# Mutating a helical minibinder against a DUF937 protein

This site poses the problem of covering a largely nonpolar helical surface while accommodating the polar groups scattered through it. The target, a DUF937 domain-containing protein from Alcaligenaceae, presents leucine, methionine and alanine alongside serine, glutamine and charged residues, which are costly to bury without partners.

Target sequence: MSFLNSLMSVASAALNPAQQERASLIPALVSLVNKFPGGLNGLIQTFKQGGLAKVVTSWMSSGEKLPVSMGQLEQVLGNKAVATMANDSGLSESKVLSHLTELLPALIGAFSSSDNASEPSGALDVQSVIAMLMKDR

Starting binder, 84 residues: SEEEKEEKIEKKIMKGSIKRVKKFLKKAIKNLKVLKKGSIPVEIFYVEIKTIQKYYNKYKDYFKEMLKELEKLLKELIEKKKNN

Modelled complex:
């Protein structure tokens, strides 16, 4: 047990609190997306049908990215999905939504700009998503 | 019941998380045996260690042997640095 605590101390010292929270949330986000009907594409379609088509399209383009609010995210994702991510990450629902306002545009933007443009199928991998989202500050 | 459905989903998430962590530990041990630097980003390291902490008490038999080997390799690496 003390060895595991030592490893955690080393890892925590390399990240600020916001980075620790974002890193903790990414596995929960990946789980949500992989379970979502149609995967990430299905989630994108849900944003479009929820009145945020212009916003989500901006995330997929090279132009200026339009912001999304915590309330808009909660409305699109639903209370159960937010609660599940909070439980999985150890964060409050408010912190989950706050971080998602940054993480979802980044994920969707990275999805559209990588080699997935030709084939958007397949499940997201936690370690790959961390590399995409935490590497690009 | 709704409780049984929720327990099944949580168990599936947990099994996936355990599988991922085992793979990470095997890679970490392999990298240390060949003294390979910088192959695991700190953010990935943080997430996987936190996952081990979350599930350790329930799955300690899965983690115990791999963590012992990792600790041994890290201690050997620290001793080599002291001698150099």
């Amino acid at each position: 047990m003390s060895f595991l605590n030592s490893l955690m101390s080393v890892a925590s010292a390399a990240l600020n609190p916001a980075q620790q929270e974002r890193a903790s949330l990414i596995p929960a986000l990946v789980s949500l997306v992989n379970k979502f009907p149609g995967g990430l594409n299905g989630l994108i379609q849900t944003f479009k049908q929820g009145g945020l088509a212009k916003v989500v399209t901006s995330w997929m383009s090279s132009g200026e990215k339009l912001p999304v609010s915590m309330g808009q995210l909660e409305q699109v994702l639903g209370n159960k999905a937010v609660a599940t991510m909070a439980n999985d990450s150890g964060l409050s629902e408010s912190k989950v939504l706050s971080h998602l306002t940054e993480l979802l545009p980044a994920l969707i933007g990275a999805f559209s700009s990588s080699d997935n443009a030709s084939e958007p199928s397949g499940a997201l991998d936690v370690q790959s998503v961390i590399a995409m989202l935490m590497k690009d500050r | 019941s709704e409780e049984e459905k929720e327990e099944k989903i949580e168990k599936k998430i947990m099994k996936g998380s355990i599988k991922r962590v085992k793979k990470f530990l095997k890679k970490a041990i392999k990298n240390l045996k060949v003294l390979k630097k910088g192959s695991i980003p700190v953010e990935i390291f943080y997430v996987e260690i936190k996952t081990i902490q979350k599930y350790y008490n329930k799955y300690k038999d899965y983690f115990k042997e791999m963590l012992k080997e990792l600790e041994k390799l890290l201690k050997e690496l620290i001793e080599k640095k002291k001698n150099n």

Every structure and effect on binding here comes from a computer model's assessment of the interface, not from measurement. Each design is made from, and compared with, the best so far, called the reference. Mutations are always in the binder, and target residues are labelled as such.

## Val47→Pro

Val47, in the binder's second helix, rests against target Ala23, Pro27 and Ile130. With proline here, the design scores below the starting reference. The model cannot place it reliably, probably because proline lacks the backbone NH needed to continue the helix's hydrogen bonding.

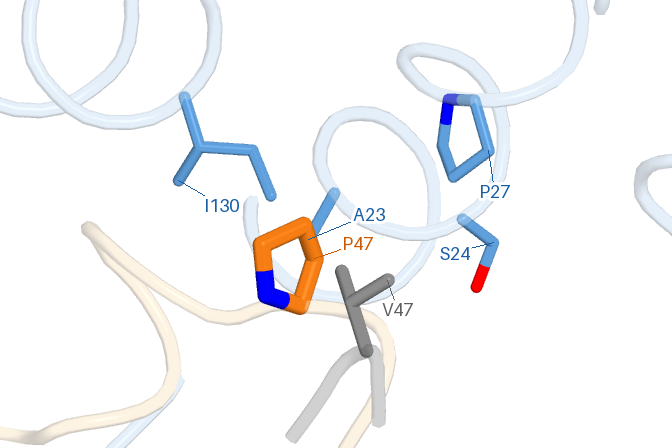
Val47→Pro overlaid on the reference pose near target Ala23, Pro27 and Ile130, with the old side chain gray, the new one orange and target residues blue. Here and below, any dashes link polar atoms that lie close in one sampled model; the text counts only contacts that most of the models share.

## Tyr46→Arg

Neighbouring Tyr46 lies among target Met8, Ala11, Ser12, Leu15, Gln20 and Ala23. Arginine is expected to hurt, and no dependable complex emerges. A flexible, charged side chain seems a poor substitute for a ring in this partly nonpolar setting.

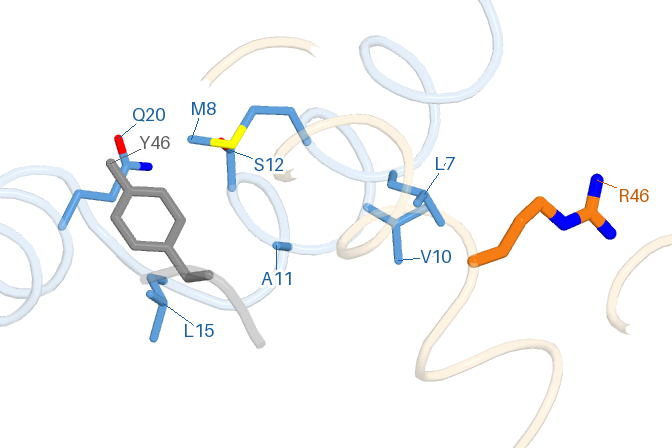
Tyr46→Arg overlaid on the reference pose, with target Met8, Ala11, Leu15 and Gln20.

## Arg20→Met

Arg20, in the first helix, leans on target Val126. By the model, the methionine design is less likely to bind. Its placement is uncertain, and the original contact does not explain the loss, since methionine should suit a valine neighbour.

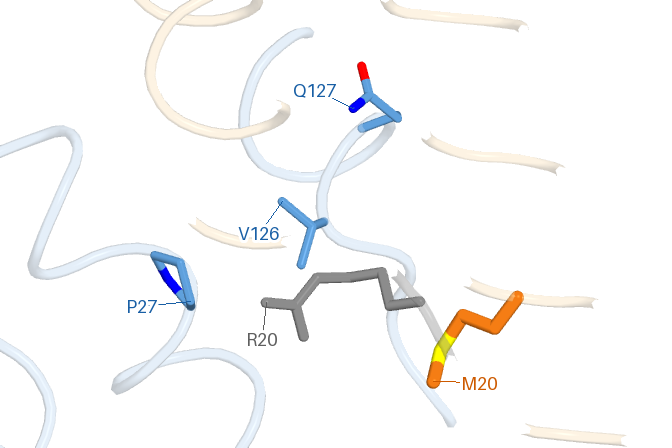
Arg20→Met beside target Pro27, Val126 and Gln127.

## Arg20→Tyr

An aromatic ring now replaces the same arginine beside target Val126. The design scores below the reference and has no trustworthy pose. Methionine and tyrosine both remove the guanidinium group, so its charge or hydrogen bonding may matter.

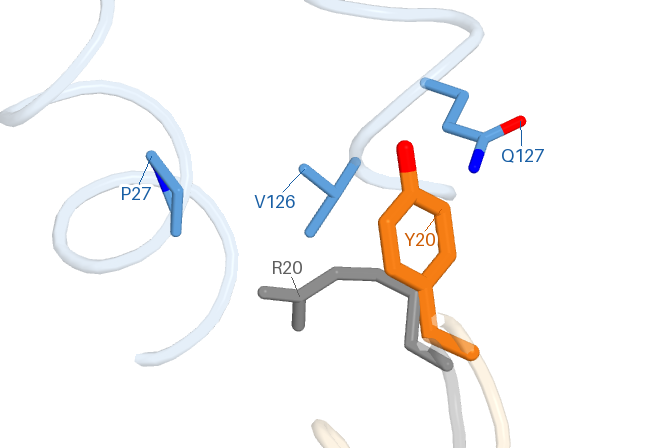
Arg20→Tyr overlaid on the reference pose near target Val126 and Gln127.

## Glu43→Leu, Tyr46→Phe, Glu48→Asp and Leu70→Asn

Along the second helix, Glu43 touches target Leu15 and Met134, and Tyr46 fills the site around target Ala11. Glu48 hydrogen-bonds to target Gln127, while Leu70 meets target Phe3. Together, the mutations are expected to hurt. The model settles on no clear complex, and the loss cannot be assigned to any one change.

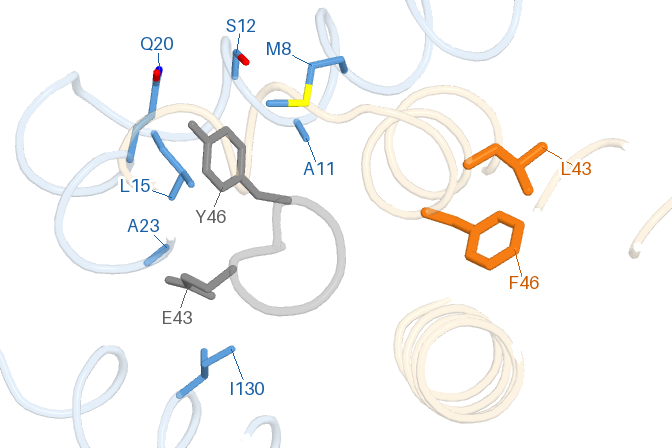
Tyr46→Phe and Glu43→Leu overlaid on the reference pose, with target Met8, Leu15, Ala23 and Ile130.

## Tyr46→Ala

Alanine removes the ring that reaches target Met8, Leu15 and Gln20. The model rates this design less likely to bind and leaves its position unresolved. A methyl group presumably cannot supply the shape or reach of tyrosine.

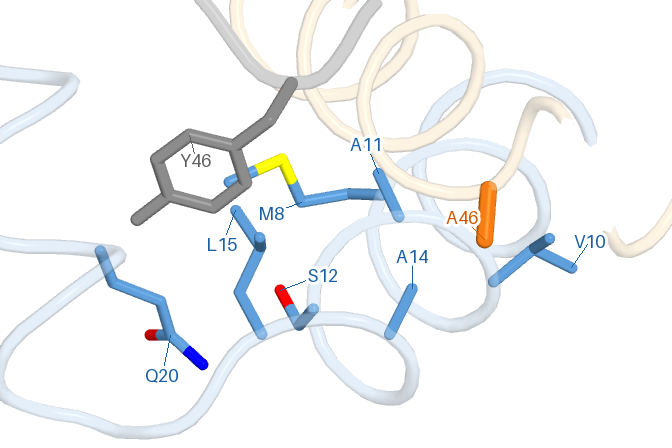
Tyr46→Ala overlaid on the reference pose among target Met8, Ala11, Leu15 and Gln20.

## Leu67→Val

Leu67, farther along the second helix, only grazes target Phe3. Valine scores below the reference, with no reliable pose. So faint a contact explains little, though valine's shorter reach and weaker preference for helices could both contribute.

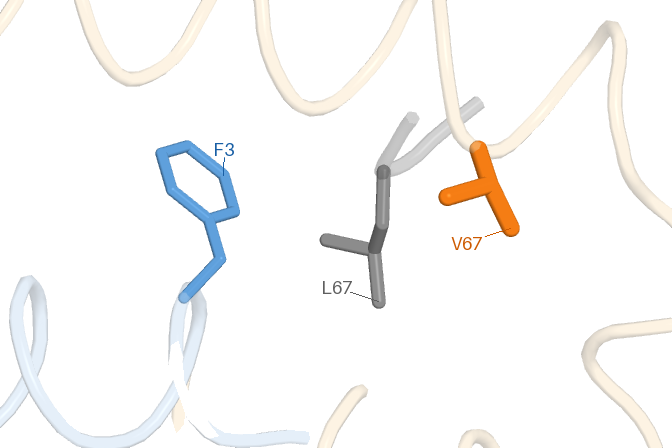
Leu67→Val beside target Phe3.

## Leu70→Asn

Leu70, which lies against target Phe3, now changes alone. The design scores above the start and becomes the reference.

Asn70 still touches target Phe3. Elsewhere, binder Val21 and Leu25 gain target Leu7, and binder Leu35 gains target Val10. Binder Arg20, Glu43 and Ile44 lose their packing against target Val126, Leu15 and Gln127, respectively. The benefit may therefore come from a shift in how the whole binder sits. The earlier combination evidently masked a useful mutation.

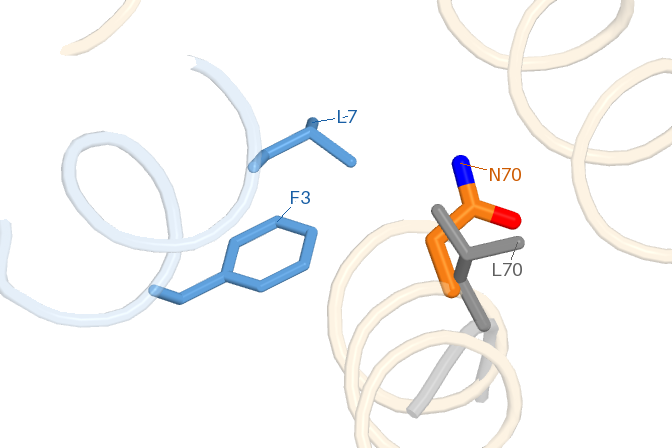
Leu70→Asn near target Phe3 and Leu7.

## Leu35→Ile

Leu35 sits in the loop between the helices, against target Val10. Isoleucine is expected to help, and is carried forward.

Ile35 merely brushes target Val10 and Ala14. Binder Glu6 gains a salt bridge to target Lys35, and binder Tyr46 and Val47 pick up target Ser12 and Ile26, respectively, while Val42 loses target Ala14. Local packing does not explain the gain; the different branching may adjust the loop and the helices attached to it.

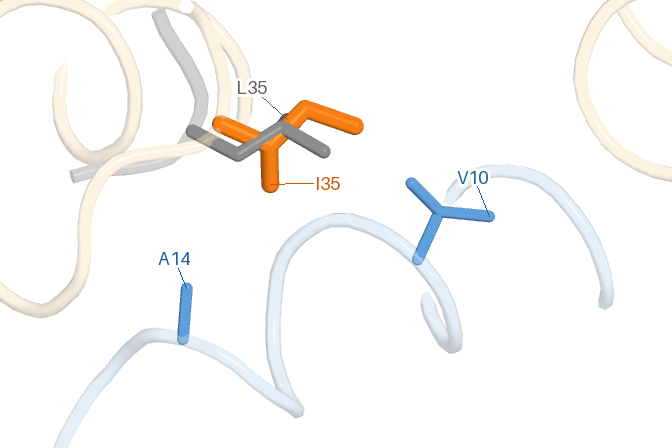
Leu35→Ile near target Val10 and Ala14.

## Tyr46→Phe

In this reference, Tyr46 adds a hydrogen bond with target Ser24 to its packing around target Met8, Leu15 and Ala23. Without the hydroxyl, the design is far less likely to bind, by the model, and cannot be positioned with confidence. The ring alone appears insufficient, perhaps because the site's polar edge favors a polar tip.

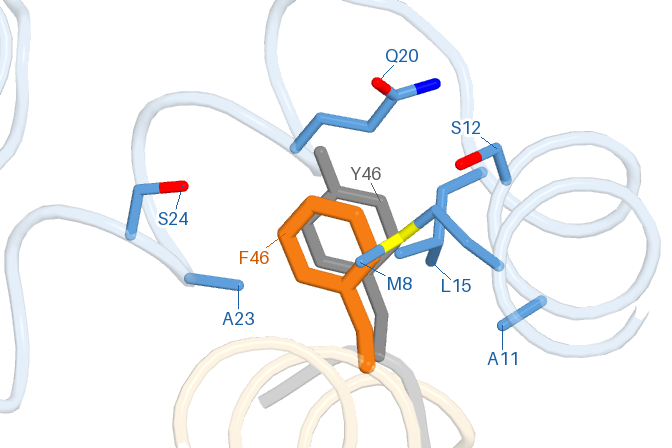
Tyr46→Phe among target Met8, Leu15, Gln20 and Ser24.

## Val42→Leu

Val42, near the start of the second helix, contacts target Leu15. Leucine scores far below the reference. It meets target Ala11 and Ala14 instead, while hydrogen bonds from binder Glu43 and the Gly38 backbone to target Gln19 disappear. Binder Thr51 also leaves target Pro27. The extra bulk plausibly pushes this end of the helix out of register.

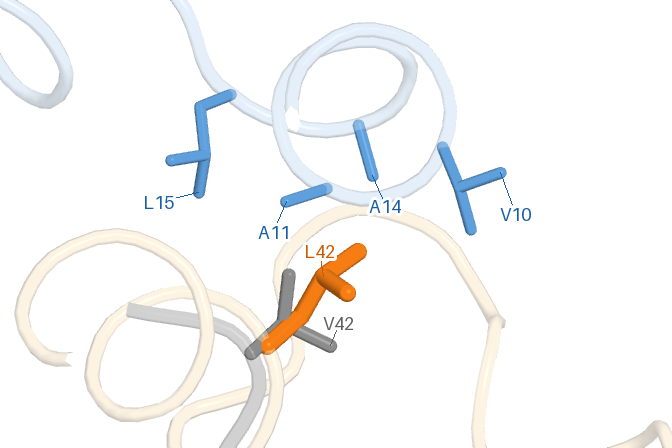
Val42→Leu beside target Ala11, Ala14 and Leu15.

## Lys36→Trp

Lys36 is a loop residue with no persistent target contact. Tryptophan is expected to hurt greatly, and the predicted arrangement becomes unreliable. The contacts offer no explanation, though a large ring in place of a charge might disturb the loop.

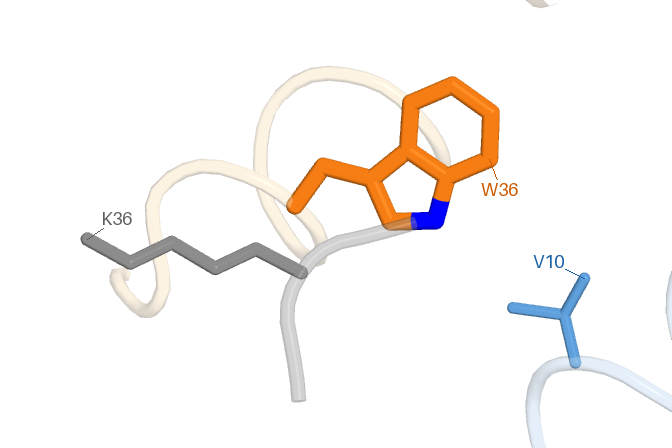
Lys36→Trp with target Val10.

## Lys54→Leu

From the second helix, Lys54 touches target Pro27 and forms a salt bridge with target Asp88. The model finds the leucine design more likely to bind, making it the new reference.

Leu54 lies against both target residues. The salt bridge is gone, as are hydrogen bonds from binder Glu43 to target Gln19 and from binder Glu48 to target Gln127. A helix-favoring, nonpolar side chain against the proline ring may be worth more than an ion pair that competes with water.

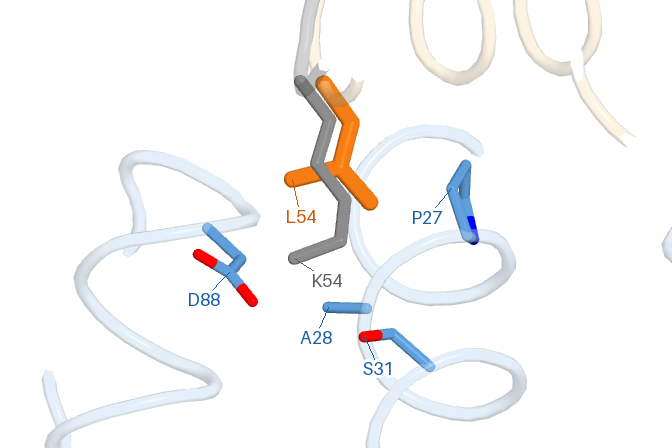
Lys54→Leu near target Pro27, Ser31 and Asp88.

## Leu74→Lys

Leu74, late in the second helix, covers target Phe3, Ser6 and Leu7. With lysine, the design scores far below the reference and yields no credible complex. The likely cost is burying a charge on a mostly nonpolar patch.

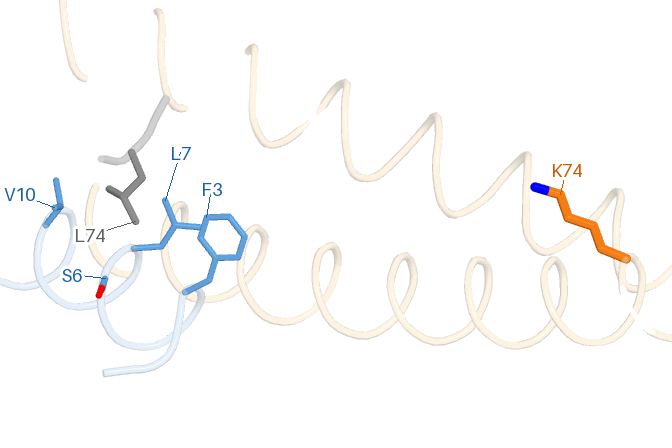
Leu74→Lys overlaid on the reference pose, with target Phe3, Ser6, Leu7 and Val10.

## Tyr46→Phe with Leu54 present

Tyr46 retains its packing, including target Met8, Ser12 and Gln20, but now shows no hydrogen bond to target Ser24. Phenylalanine is again expected to hurt greatly, leaving the pose in doubt. That particular bond therefore cannot be the whole explanation. The hydroxyl's added reach or general polarity may be what counts.

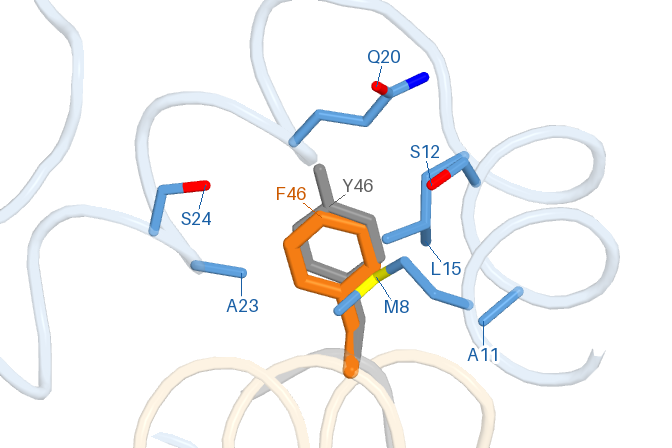
Tyr46→Phe among target Met8, Ser12, Gln20 and Ser24.

## Ile35→Leu, Glu48→Asp, Leu74→Ile and Lys81→Ile

Ile35 lightly touches target Val10 and Ala14, and Glu48 skims target Val126, Gln127 and Ile130. Leu74 covers target Phe3, Ser6 and Leu7, while Lys81, near the binder's C-terminus, has no lasting partner. This combination scores above the reference and replaces it, restoring the original leucine at position 35.

Leu35, Ile74 and Ile81 all meet target Val10. Ile74 keeps target Ser6 and Leu7, and Asp48 just reaches target Val126. Elsewhere, Ile40 gains target Met134, Val42 regains target Ala14, and Glu43 forms a salt bridge with target Arg137. A nonpolar cluster around target Val10 is a plausible cause, but no single mutation can be credited.

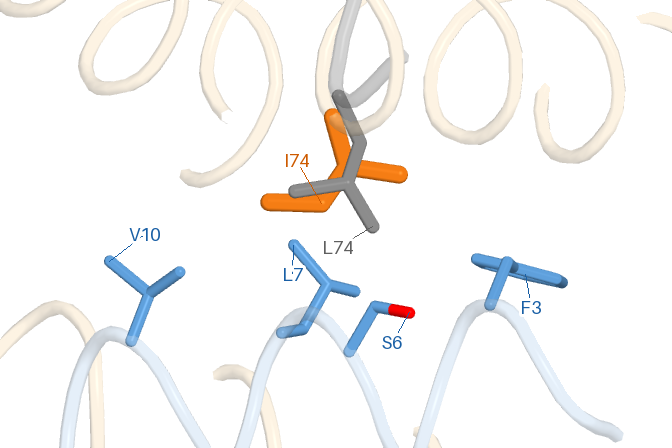
Leu74→Ile beside target Phe3, Ser6, Leu7 and Val10.

## Arg20→Leu

Arg20 now lies against target Gln127 and hydrogen-bonds to it. Leucine makes binding far less likely, by the model, with no settled pose. It cannot form that bond, but methionine and tyrosine also lost ground before the bond appeared. Arginine's combination of length, charge and hydrogen-bond donors may be the common requirement.

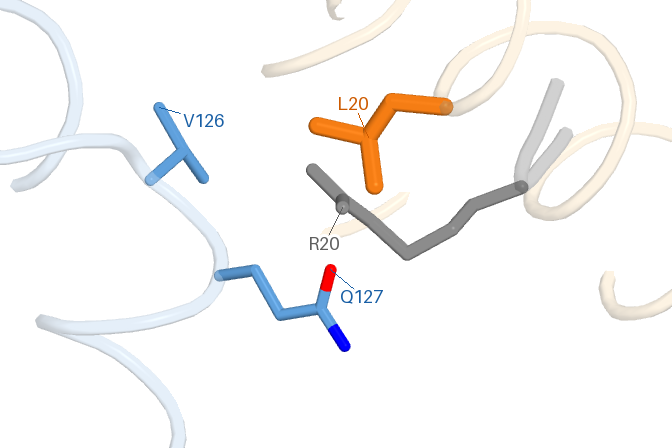
Arg20→Leu overlaid on the reference pose near target Val126 and Gln127.

## Glu6→Ser, Glu43→Asp, Lys50→Ser and Thr51→Asp

Glu6, in the first helix, pairs with target Lys35, and Glu43 pairs with target Arg22 and Arg137. Lys50 contacts target Met8 and Ser24, while Thr51 contacts target Pro27 and Val126. The design scores far below the reference, and its contacts cannot be read reliably. Shorter side chains could forfeit salt bridges and packing, and Asp51 would put a charge near nonpolar groups, but these effects cannot be separated.

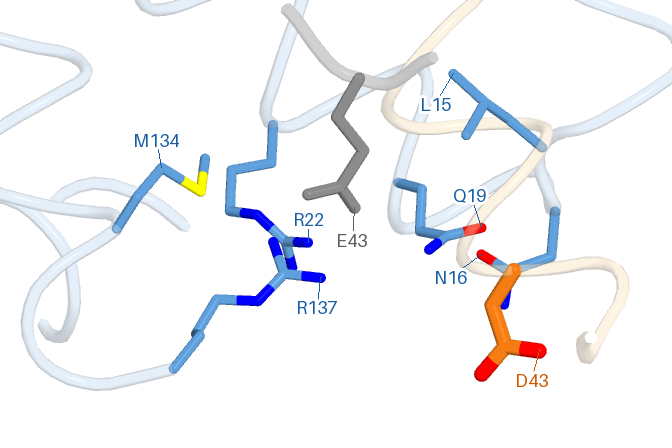
Glu43→Asp overlaid on the reference pose, with target Gln19, Arg22, Met134 and Arg137.

## Leu67→Val with Asn70 and Ile74 present

Leu67 now sits squarely against target Phe3. Here valine is expected to hurt greatly. Val67 still touches target Phe3, and binder Ile74 joins it, but binder Ile9, Ile13 and Ile40 lose target Ala123, Asp125 and Met134, respectively. Keeping contact through a shorter side chain may tilt the binder away from the target's C-terminal region.

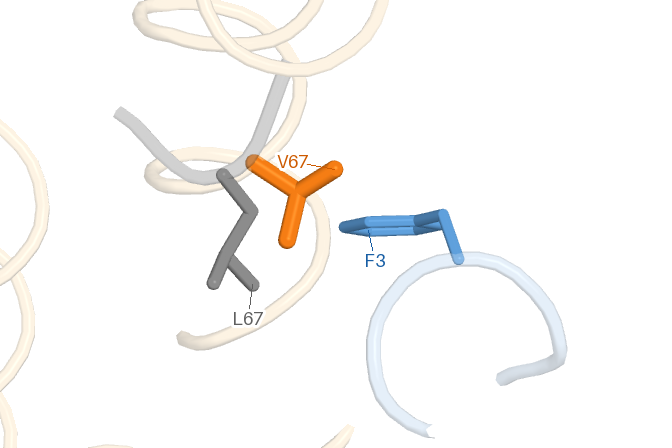
Leu67→Val with target Phe3.

## The resulting design

The best design is the one produced by Ile35→Leu, Glu48→Asp, Leu74→Ile and Lys81→Ile. Its net differences from the start are Glu48→Asp, Lys54→Leu, Leu70→Asn, Leu74→Ile and Lys81→Ile. It scores far above the start, and the model is confident in its interface.

Final sequence: SEEEKEEKIEKKIMKGSIKRVKKFLKKAIKNLKVLKKGSIPVEIFYVDIKTIQLYYNKYKDYFKEMLKENEKLIKELIEKIKNN

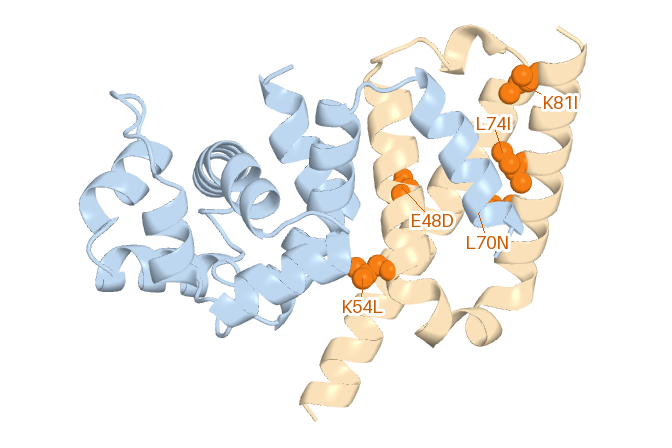
The final complex, with the target pale blue, the binder pale orange and side chains that differ from the start as orange spheres.

## What this target wants from a binder

The predictions favor a long helix centred on Tyr46, whose ring and hydroxyl both appear necessary in the site lined by target Met8, Leu15 and Gln20. Nearby, they favor a compact Val42, and Val47 and Leu54 against target Pro27.

The target's N-terminal helix takes mostly nonpolar cover. Binder Val21, Leu25, Phe45 and Ile49 surround target Leu7, binder Leu35, Ile74 and Ile81 gather at target Val10, and binder Leu67 meets target Phe3. Binder position 70 is an exception, where asparagine is preferred to leucine.

At the polar margins, the predictions favor keeping Arg20 near target Gln127. The best model also pairs Glu6 with target Lys35 and Glu43 with target Arg22 and Arg137, although neither glutamate is tested alone.

The predictions argue against replacing Tyr46 or Arg20, and against proline at binder position 47, extra bulk at 42, valine at 67, lysine at 74 and tryptophan at 36. The last of these shows that even a residue with no lasting target contact may not be free to change.